# A Nanobody Against a Helix, a Loop and a Strand

## The site and the starting design

The target is a STAS/SEC14 domain-containing protein from Hymenobacter; the sequence used here may be one domain of it. The binder is a nanobody, a single antibody domain that reaches its target mainly through three loops, CDR1 to CDR3. All structures and binding effects below are computed, and only experiments could confirm them.

The site poses a mixed chemical problem. A helix supplies H102, D105 and A106; a loop runs from L108 to P114; a strand runs from I115 to F119. Much of this surface is greasy, notably L108, F110, V111 and the strand's side chains. Scattered through it are an acid (D105), polar side chains (H102, Q109) and backbone groups that can hydrogen bond. A binder must bury the greasy parts without stranding the polar ones.

Target sequence: MPTFRKLVDTPSLTVSYDGPNNWLYVEWKGEHDETSVFAGFELIVRCLQAWECKKILNDSSQVTSSWETAAQWLGHDFFKCIAQKGVRYVAWIYSPQWSDRHAIDASLQFVTNPIVIMFEELATAYAWLKQSQ

Starting binder sequence: QVQLVESGGGLVQAGGSLRLSCAASGYTFSDYNHGWFRQAPGKEREGVAAMFADGRSTLYADSVKGRFTISRDKGKNTVYLQMDSLKPEDTATYYCAARRGDSRNINYPHWGQGTQVTVSS

Structure prediction before any mutation:
């Protein structure tokens, strides 16, 4: 059985299970809006039902939409839901389109669980998430 | 050591007003974002209002927008929540929270003990 397994593979979203690290790697691609974000959210939750993970590596580096258009919909409801499924740590990689830290902080300011750290690069997000306990 | 102590809670009739205070110590006040959260019995804790470290940018939950105002007095190291037009559904324990403004961690690591607000019909 491969140790890295694609669970969802669409033009706009891939979700992979990383067996050695026991986490989901989520990659968002292209333009997103409320509808596509909600659809992606439902797919991630389904993956968590089948693959119990405490960690998610959430990669938005290939998203071309602004924060307000693409990603603000991942706010409180998404994080509450994945926390209920056992997720404790999220490493979230910015899109280059997301330069306004106040807008991002405003959208995420009320998240209390899981622990979410924002990163600019995959390598640093990966390293942090691997060491999280 | 970061410490946050809330005060100003109490019993008030619907339509009334209260002002909550959060006295902060153990850190450089102007470097931190401050937030107010609340938790009603049987419900999850929810965000109410926040003020960014710059002292100008604020955010409110939709349920309180136009009725609640967050403010601060940097000279007194105190954050306030002015609560007007109170409703019975505002009944909760209110918590002050603080997080460094430059933190990559979006969660609040520092919390007060809470102050009870009860709004009667």
């Amino acid at each position: 059985m491969p140790t890295f397994r694609k669970l969802v593979d669409t033009p706009s979203l891939t979700v992979s299970y990383d067996g050695p690290n026991n986490w989901l790697y989520v990659e968002w691609k292209g333009e997103h809006d409320e509808t596509s974000v909600f659809a992606g959210f439902e797919l991630i939750v389904r993956c968590l039902q089948a693959w119990e993970c405490k960690k998610i590596l959430n990669d938005s580096s290939q998203v071309t939409s602004s924060w307000e258009t693409a990603a603000q919909w991942l706010g409180h409801d998404f994080f509450k839901c994945i926390a209920q499924k056992g997720v404790r740590y999220v490493a979230w990689i910015y899109s280059p389109q997301w330069s306004d830290r106040h807008a991002i902080d405003a959208s995420l300011q009320f998240v209390t669980n899981p622990i979410v750290i924002m990163f600019e690069e995959l390598a640093t997000a990966y390293a942090w998430l691997k060491q999280s306990q | 050591q970061v410490q946050l102590v809330e005060s100003g809670g109490g019993l008030v009739q619907a339509g009334g007003s209260l002002r909550l205070s959060c006295a902060a110590s153990g850190y450089t006040f102007s470097d931190y974002n401050h937030g107010w959260f609340r938790q009603a019995p049987g419900k999850e804790r929810e965000g109410v209002a926040a003020m960014f470290a710059d002292g100008r940018s604020t955010l409110y939950a939709d349920s309180v927008k136009g009725r609640f105002t967050i403010s601060r007095d940097k000279g007194k190291n105190t954050v306030y929540l002015q609560m007007d037009s109170l409703k019975p559904e505002d009944t909760a324990t209110y918590y002050c929270a603080a997080r460094r403004g430059d933190s990559r961690n979006i969660n609040y690591p520092h919390w007060g003990q809470g102050t009870q607000v009860t709004v009667s019909s």

Residues are numbered sequentially along each chain, not by an antibody scheme. In the starting design, CDR2 covers the helix and loop: F52 packs against H102, D105, A106 and Q109, while A50 and L59 rest on Q109 and F110, with L59 also touching A106. CDR3 runs beside the strand, where R104 and I106 form backbone-to-backbone hydrogen bonds with M118 and V116. The side chain of N107 hydrogen bonds to target backbone, and Y108 meets Q109. Framework residues F37 and W111 pack near F110 and T112. This design is the first running best.

## CDR3 beside the strand

Let's talk about R104Q. It is not predicted to change binding to the target appreciably. R104 sits in CDR3 and pairs with M118 through backbone alone. Q104 keeps that pairing and adds a side-chain hydrogen bond to the backbone of M118, while N107 loses its bond to the backbone of T112. One polar contact gained and one lost may roughly cancel. The running best stays as it was, with R104.

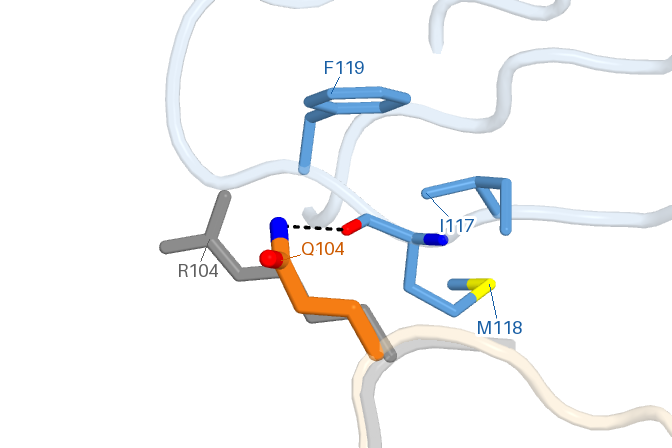
Close-up of R104Q in the binder, with the old side chain in gray, the new one in orange and target residues I117, M118 and F119 in blue. Throughout, dashed lines are the polar contacts of just the one model drawn; the text follows the consensus of the predictions, so the two can differ.

## CDR2 over the helix and loop

A50S and D54N in the binder: likely a poorer binder than the running best. Both residues belong to CDR2. A50 packs on Q109 and F110, and D54 only grazes H102. In the mutant, the model places neither new side chain with confidence. Serine brings a polar hydroxyl to a spot beside the ring of F110, which may be part of the trouble, but the two substitutions were made together and cannot be separated. Neither is kept.

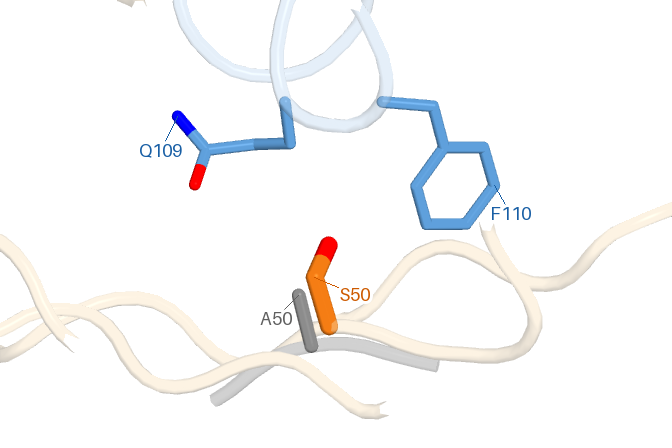
Close-up of A50S in the binder, with target residues Q109 and F110.

Computationally, the binder carrying F52L and I106V binds favorably compared with the running best. L52, in CDR2, still packs on H102, A106 and Q109 but gives up D105. V106, in CDR3, keeps its contacts with L108, V111 and V116, keeps its backbone pairing with V116, and adds M118. R104 now packs on M118 too. There are losses: A50 leaves F110, and N107 drops its bond to T112 and its packing on I115. Smaller greasy side chains may simply fit this surface more comfortably, though the pair does not show which one matters. Both substitutions enter the running best.

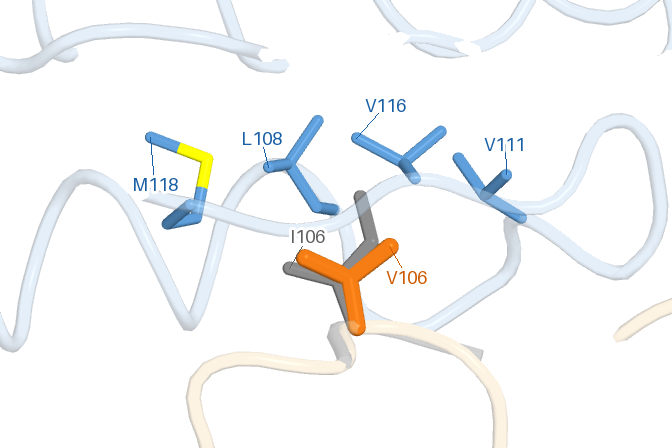
Close-up of I106V in the binder, with target residues L108, V111, V116 and M118.

## The first half of CDR3

Binding of this binder to the target, given G101P, is predicted to rise by a large margin. G101 lies in CDR3 and makes no steady contact with the target; P101 does little more than brush D105. Elsewhere, A50 packs on F110 again. Those contacts hardly account for so large an effect. Proline is far more rigid than glycine, so it may help hold the loop in a shape suited to binding. P101 joins the running best.

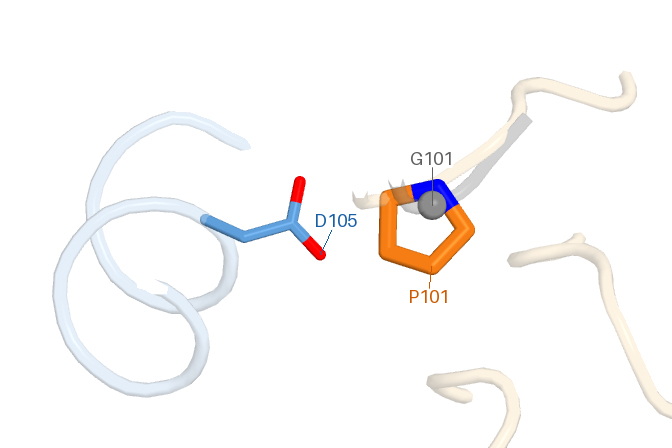
Close-up of G101P in the binder, with target residue D105.

## Positions 59 and 105

The binder with L59T and N105G should bind the target far less avidly than the running best, according to the model. L59, in CDR2, packs on F110; T59 does too, and adds a hydrogen bond to Q109. In CDR3, N105 packs on I117, whereas G105 makes only slight contact with V116 and I117. L52 gains D105 and R104 gains F119, but Y108 loses its hydrogen bond to Q109. Glycine has no side chain to cover I117, which may contribute, though the pair leaves the blame undivided. L59 and N105 remain.

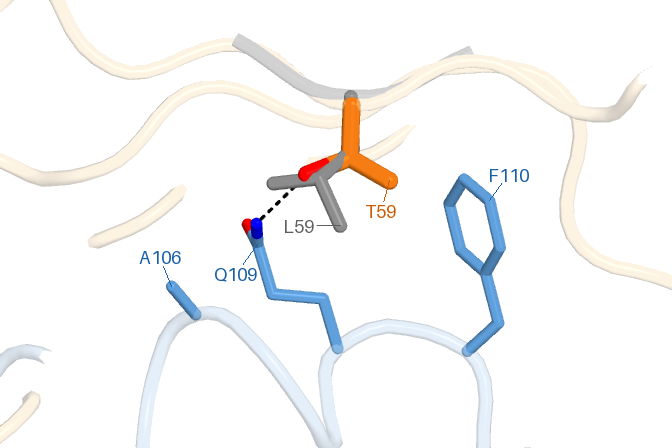
Close-up of L59T in the binder, with target residues A106, Q109 and F110.

## CDR2 against the helix

Let's talk about L52V and S57Q. Together they are predicted to hurt binding to the target badly. L52 packs on H102, A106 and Q109, but the shorter V52 reaches only A106. At position 57, S57 just touches H102, and the longer Q57 has equally light contact with H102, A103 and A106. Y108 gains a hydrogen bond to the backbone of Q109. The lost packing at position 52 is a plausible cause, but the substitutions were not tested apart. The running best keeps L52 and S57.

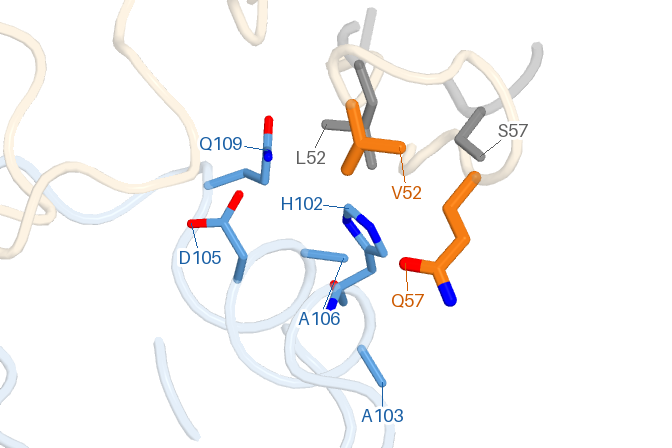
Close-up of L52V and S57Q in the binder, with target residues H102, A103, D105, A106 and Q109.

## CDR3 against V116 and I117

V106F in the binder: likely a much poorer binder than the running best. V106 packs on L108, V111, V116 and M118. F106 holds on to L108 and M118 and the backbone pairing with V116, but it trades V111 and V116 for I104 and D105. R104 gains F119. A phenyl ring is much larger than valine's side chain, and probably does not fit the same space. V106 stays.

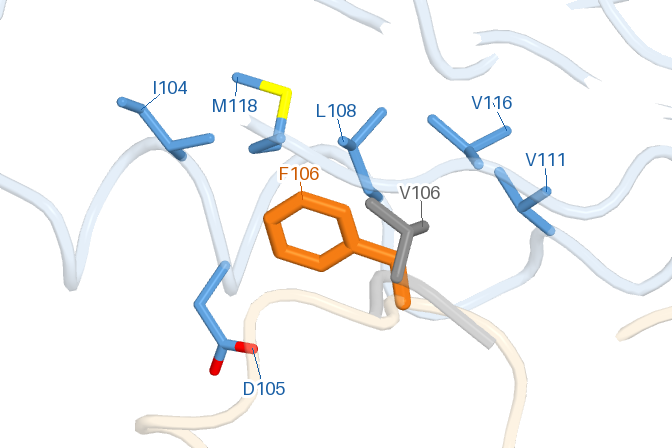
Close-up of V106F in the binder, with target residues I104, D105, L108, V111, V116 and M118.

Computationally, the binder carrying N105T binds comparably to the running best. T105 packs on I117 just as N105 does, although R104 loses its packing on M118. Threonine still has a side chain with which to cover I117, a likely reason for the small effect. Because this substitution was made alone, it shows that the asparagine itself is not essential in the model. With no clear gain, N105 is retained.

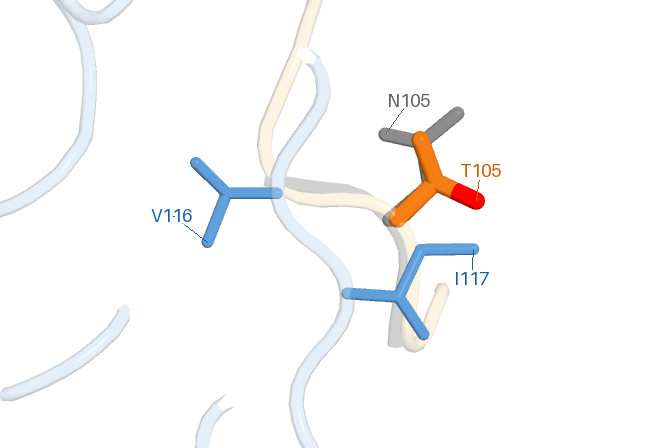
Close-up of N105T in the binder, with target residues V116 and I117.

## CDR2 again, and N107

Binding of this binder to the target, given A50S and S57G, is predicted to drop sharply. A50 packs on Q109 and F110 in the running best, while S57 lightly touches H102. The model settles on no dependable position for either S50 or G57. As in the earlier mutant with A50S, a hydroxyl beside F110 may be unwelcome, but here too a second substitution shares the result. Neither change is carried forward.

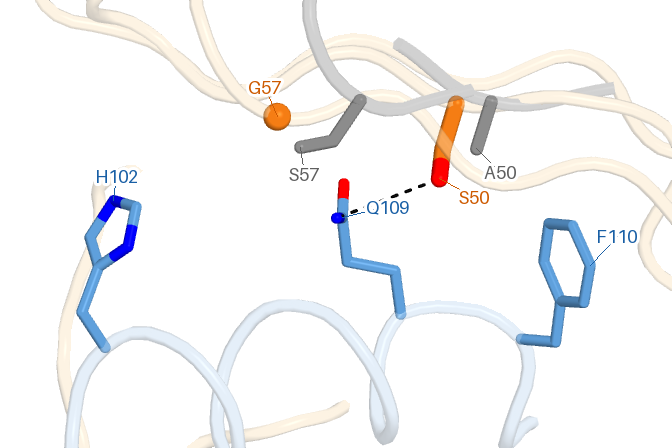
Close-up of A50S and S57G in the binder, with target residues H102, Q109 and F110.

The binder with A50V and N107D should bind the target far less avidly than the running best, by the model's estimate. V50 is greasy like alanine but bulkier. N107 does a great deal in CDR3: its side chain hydrogen bonds to the backbone of T112, P114 and V116 and packs on I115. D107 swaps the neutral amide for a negative charge, which may disrupt that network. Neither new residue is placed reliably, and their effects cannot be told apart. A50 and N107 stay.

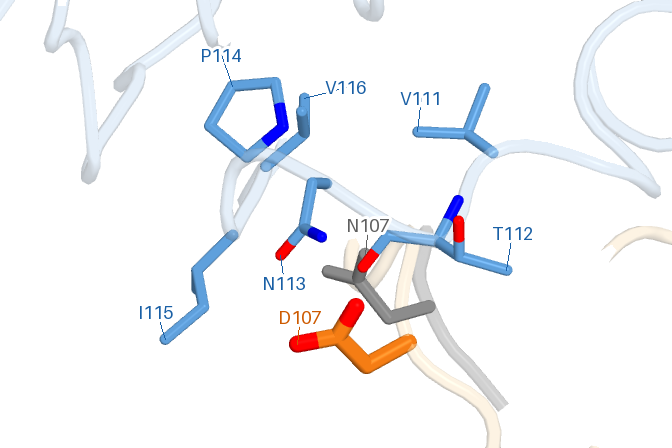
Close-up of N107D in the binder, laid onto the earlier design's pose, with target residues V111, T112, N113, P114, I115 and V116.

Let's talk about S57T and L59R. Together they are predicted to help binding to the target. T57 packs on H102, which S57 only touched. L59 packs on F110; R59 does so as well, and adds packing on A106 and a side-chain hydrogen bond to A106's backbone. Arginine is long and polar enough to combine the two kinds of contact, a reasonable explanation, although T57 may share the credit. Both substitutions enter the running best.

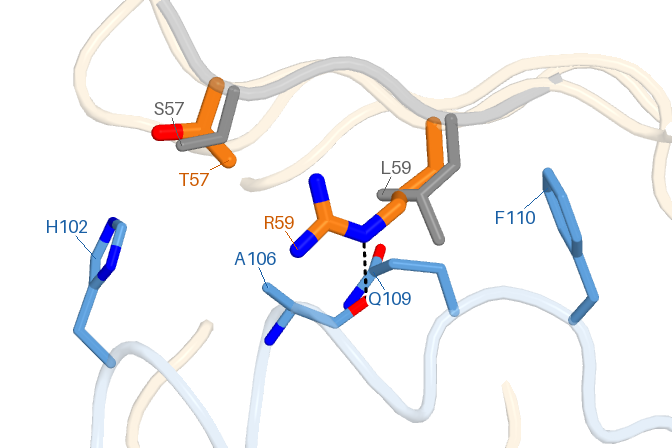
Close-up of L59R and S57T in the binder, with target residues H102, A106, Q109 and F110.

## Around the acid D105

L52D and R99W in the binder: likely a much poorer binder than the running best. L52 packs on H102, A106 and Q109, and R99, in CDR3, forms a salt bridge with D105. The model finds no trustworthy placement for D52 or W99. One substitution adds a negative charge near an acidic residue and the other removes the positive charge that pairs with it, so unfavorable charge is a likely factor. Their shares remain unknown. L52 and R99 are kept.

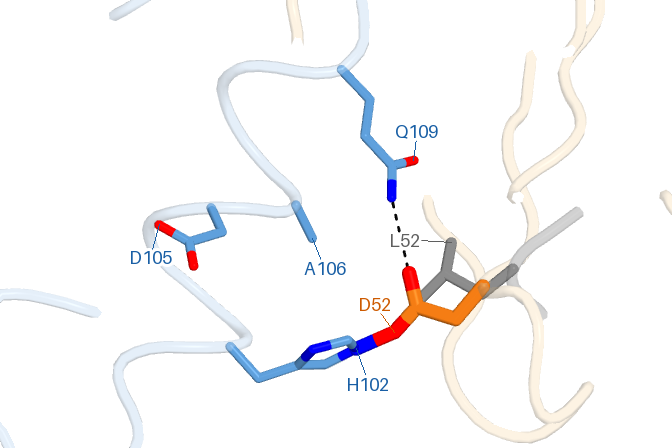
Close-up of L52D in the binder, with target residues H102, D105, A106 and Q109.

Computationally, the binder carrying F29I and R59L binds unfavorably compared with the running best. Position 29, in CDR1, has no steady contact with the target before or after. L59 packs on F110 but gives up the packing on A106 and the hydrogen bond to its backbone. N33 gains packing on Q109, and N107 regains a bond to the backbone of T112. Losing arginine's polar contact is the likelier reason, though F29I cannot be excluded. F29 and R59 remain.

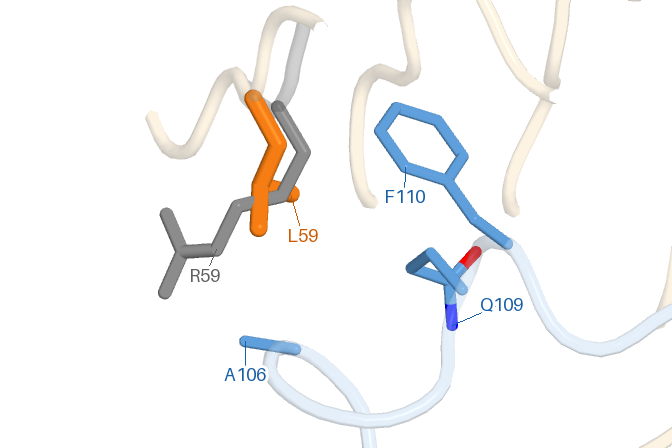
Close-up of R59L in the binder, with target residues A106, Q109 and F110.

## Position 106 and the strand

Binding of this binder to the target, given V106F, is predicted to drop sharply. This substitution was tried before; now it is made with T57 and R59 in place. F106 again moves from V111 and V116 to I104 and D105, and this time the backbone pairing with V116 is lost as well. N107 loses its bonds to the backbone of P114 and V116, and Y108 no longer packs on Q109. New hydrogen bonds from D102 to D105 and from S103 to Y94 do not make up for this in the prediction. The ring's bulk again seems the simplest explanation. V106 stays.

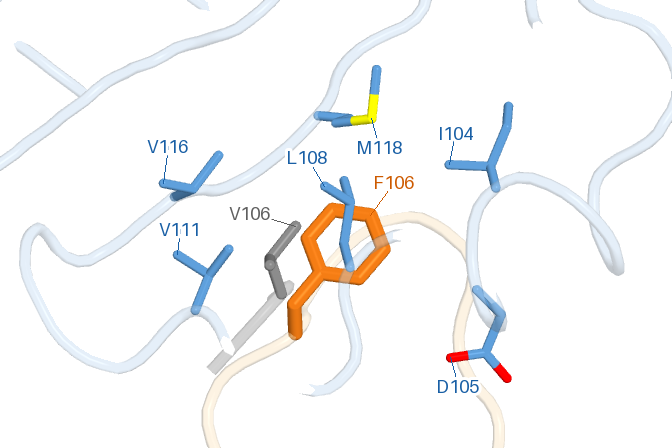
Close-up of V106F in the binder, with target residues I104, D105, L108, V111, V116 and M118.

The binder with V106L should bind the target far less avidly than the running best, the model suggests. Yet L106 keeps every contact of V106, including the backbone pairing with V116, and N107 even gains a bond to the backbone of T112. The contacts therefore do not explain the result. Leucine is larger than valine, so a tight fit is one possibility. V106 is retained.

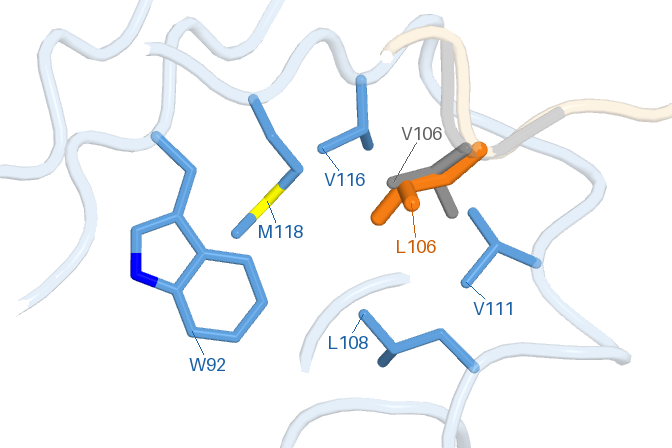
Close-up of V106L in the binder, with target residues W92, L108, V111, V116 and M118.

## CDR2 beside A106 and F110

Let's talk about A50K and R59N. Together they are predicted to hurt binding to the target severely. A50 packs on Q109 and F110; R59 packs on A106 and F110 and hydrogen bonds to the backbone of A106. Neither K50 nor N59 is placed with any certainty. Lysine puts a long, charged chain where a small greasy one sat, a plausible source of trouble, but the shorter N59 may matter too. Neither is adopted.

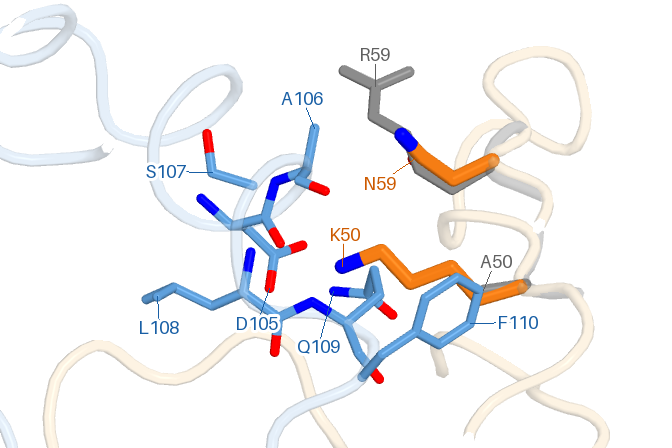
Close-up of A50K and R59N in the binder, laid onto the earlier design's pose, with target residues D105, A106, S107, L108, Q109 and F110.

## The final complex

The overall best is the running best that carries F52L, S57T, L59R, G101P and I106V. It is predicted to bind far better than the starting design.

Final binder sequence: QVQLVESGGGLVQAGGSLRLSCAASGYTFSDYNHGWFRQAPGKEREGVAAMLADGRTTRYADSVKGRFTISRDKGKNTVYLQMDSLKPEDTATYYCAARRPDSRNVNYPHWGQGTQVTVSS

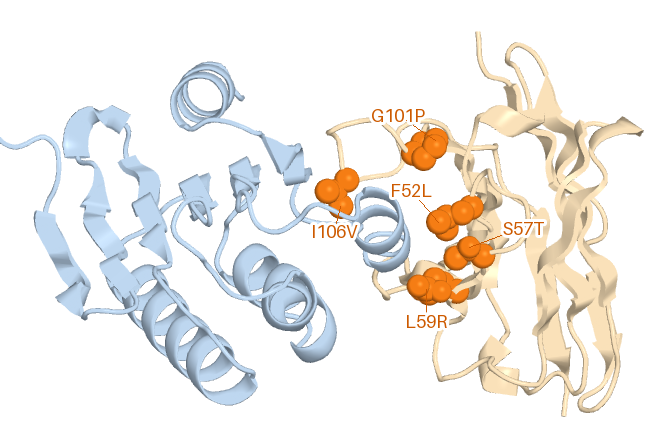
The whole final complex, with the target in pale blue, the binder in pale orange and the side chains that differ from the start shown as orange spheres.

## What this target wants from a binder

The predictions favor a binder that packs closely on the greasy loop and strand and answers the polar groups around them. In CDR3, position 106 carries much of the interface. Valine serves well there, while leucine and phenylalanine, each tested alone, are costly; the starting isoleucine was replaced only alongside F52L, so its own merit is unresolved. Position 101 favors proline over glycine, probably for the loop's shape rather than for contact. N107 is worth keeping for its hydrogen bonds to target backbone, though the evidence against aspartate comes from a pair. R99 offers a positive charge to D105, and its replacement was likewise tested only in a pair. Positions 104 and 105 are more forgiving: glutamine and threonine, respectively, are tolerated.

In CDR2, position 50 seems to want a small, nonpolar side chain. Serine, valine and lysine all appear in weaker mutants, but always with a partner. Position 52 suits leucine, which spans H102, A106 and Q109; valine and aspartate appear only in losing pairs. Threonine at 57 and arginine at 59 look favorable together, with arginine meeting both F110 and the backbone of A106.

What to avoid, then, is extra bulk at 106, polar or oversized side chains at 50, and negative charge near D105. The first rests on single substitutions; the other two are inferences from paired ones.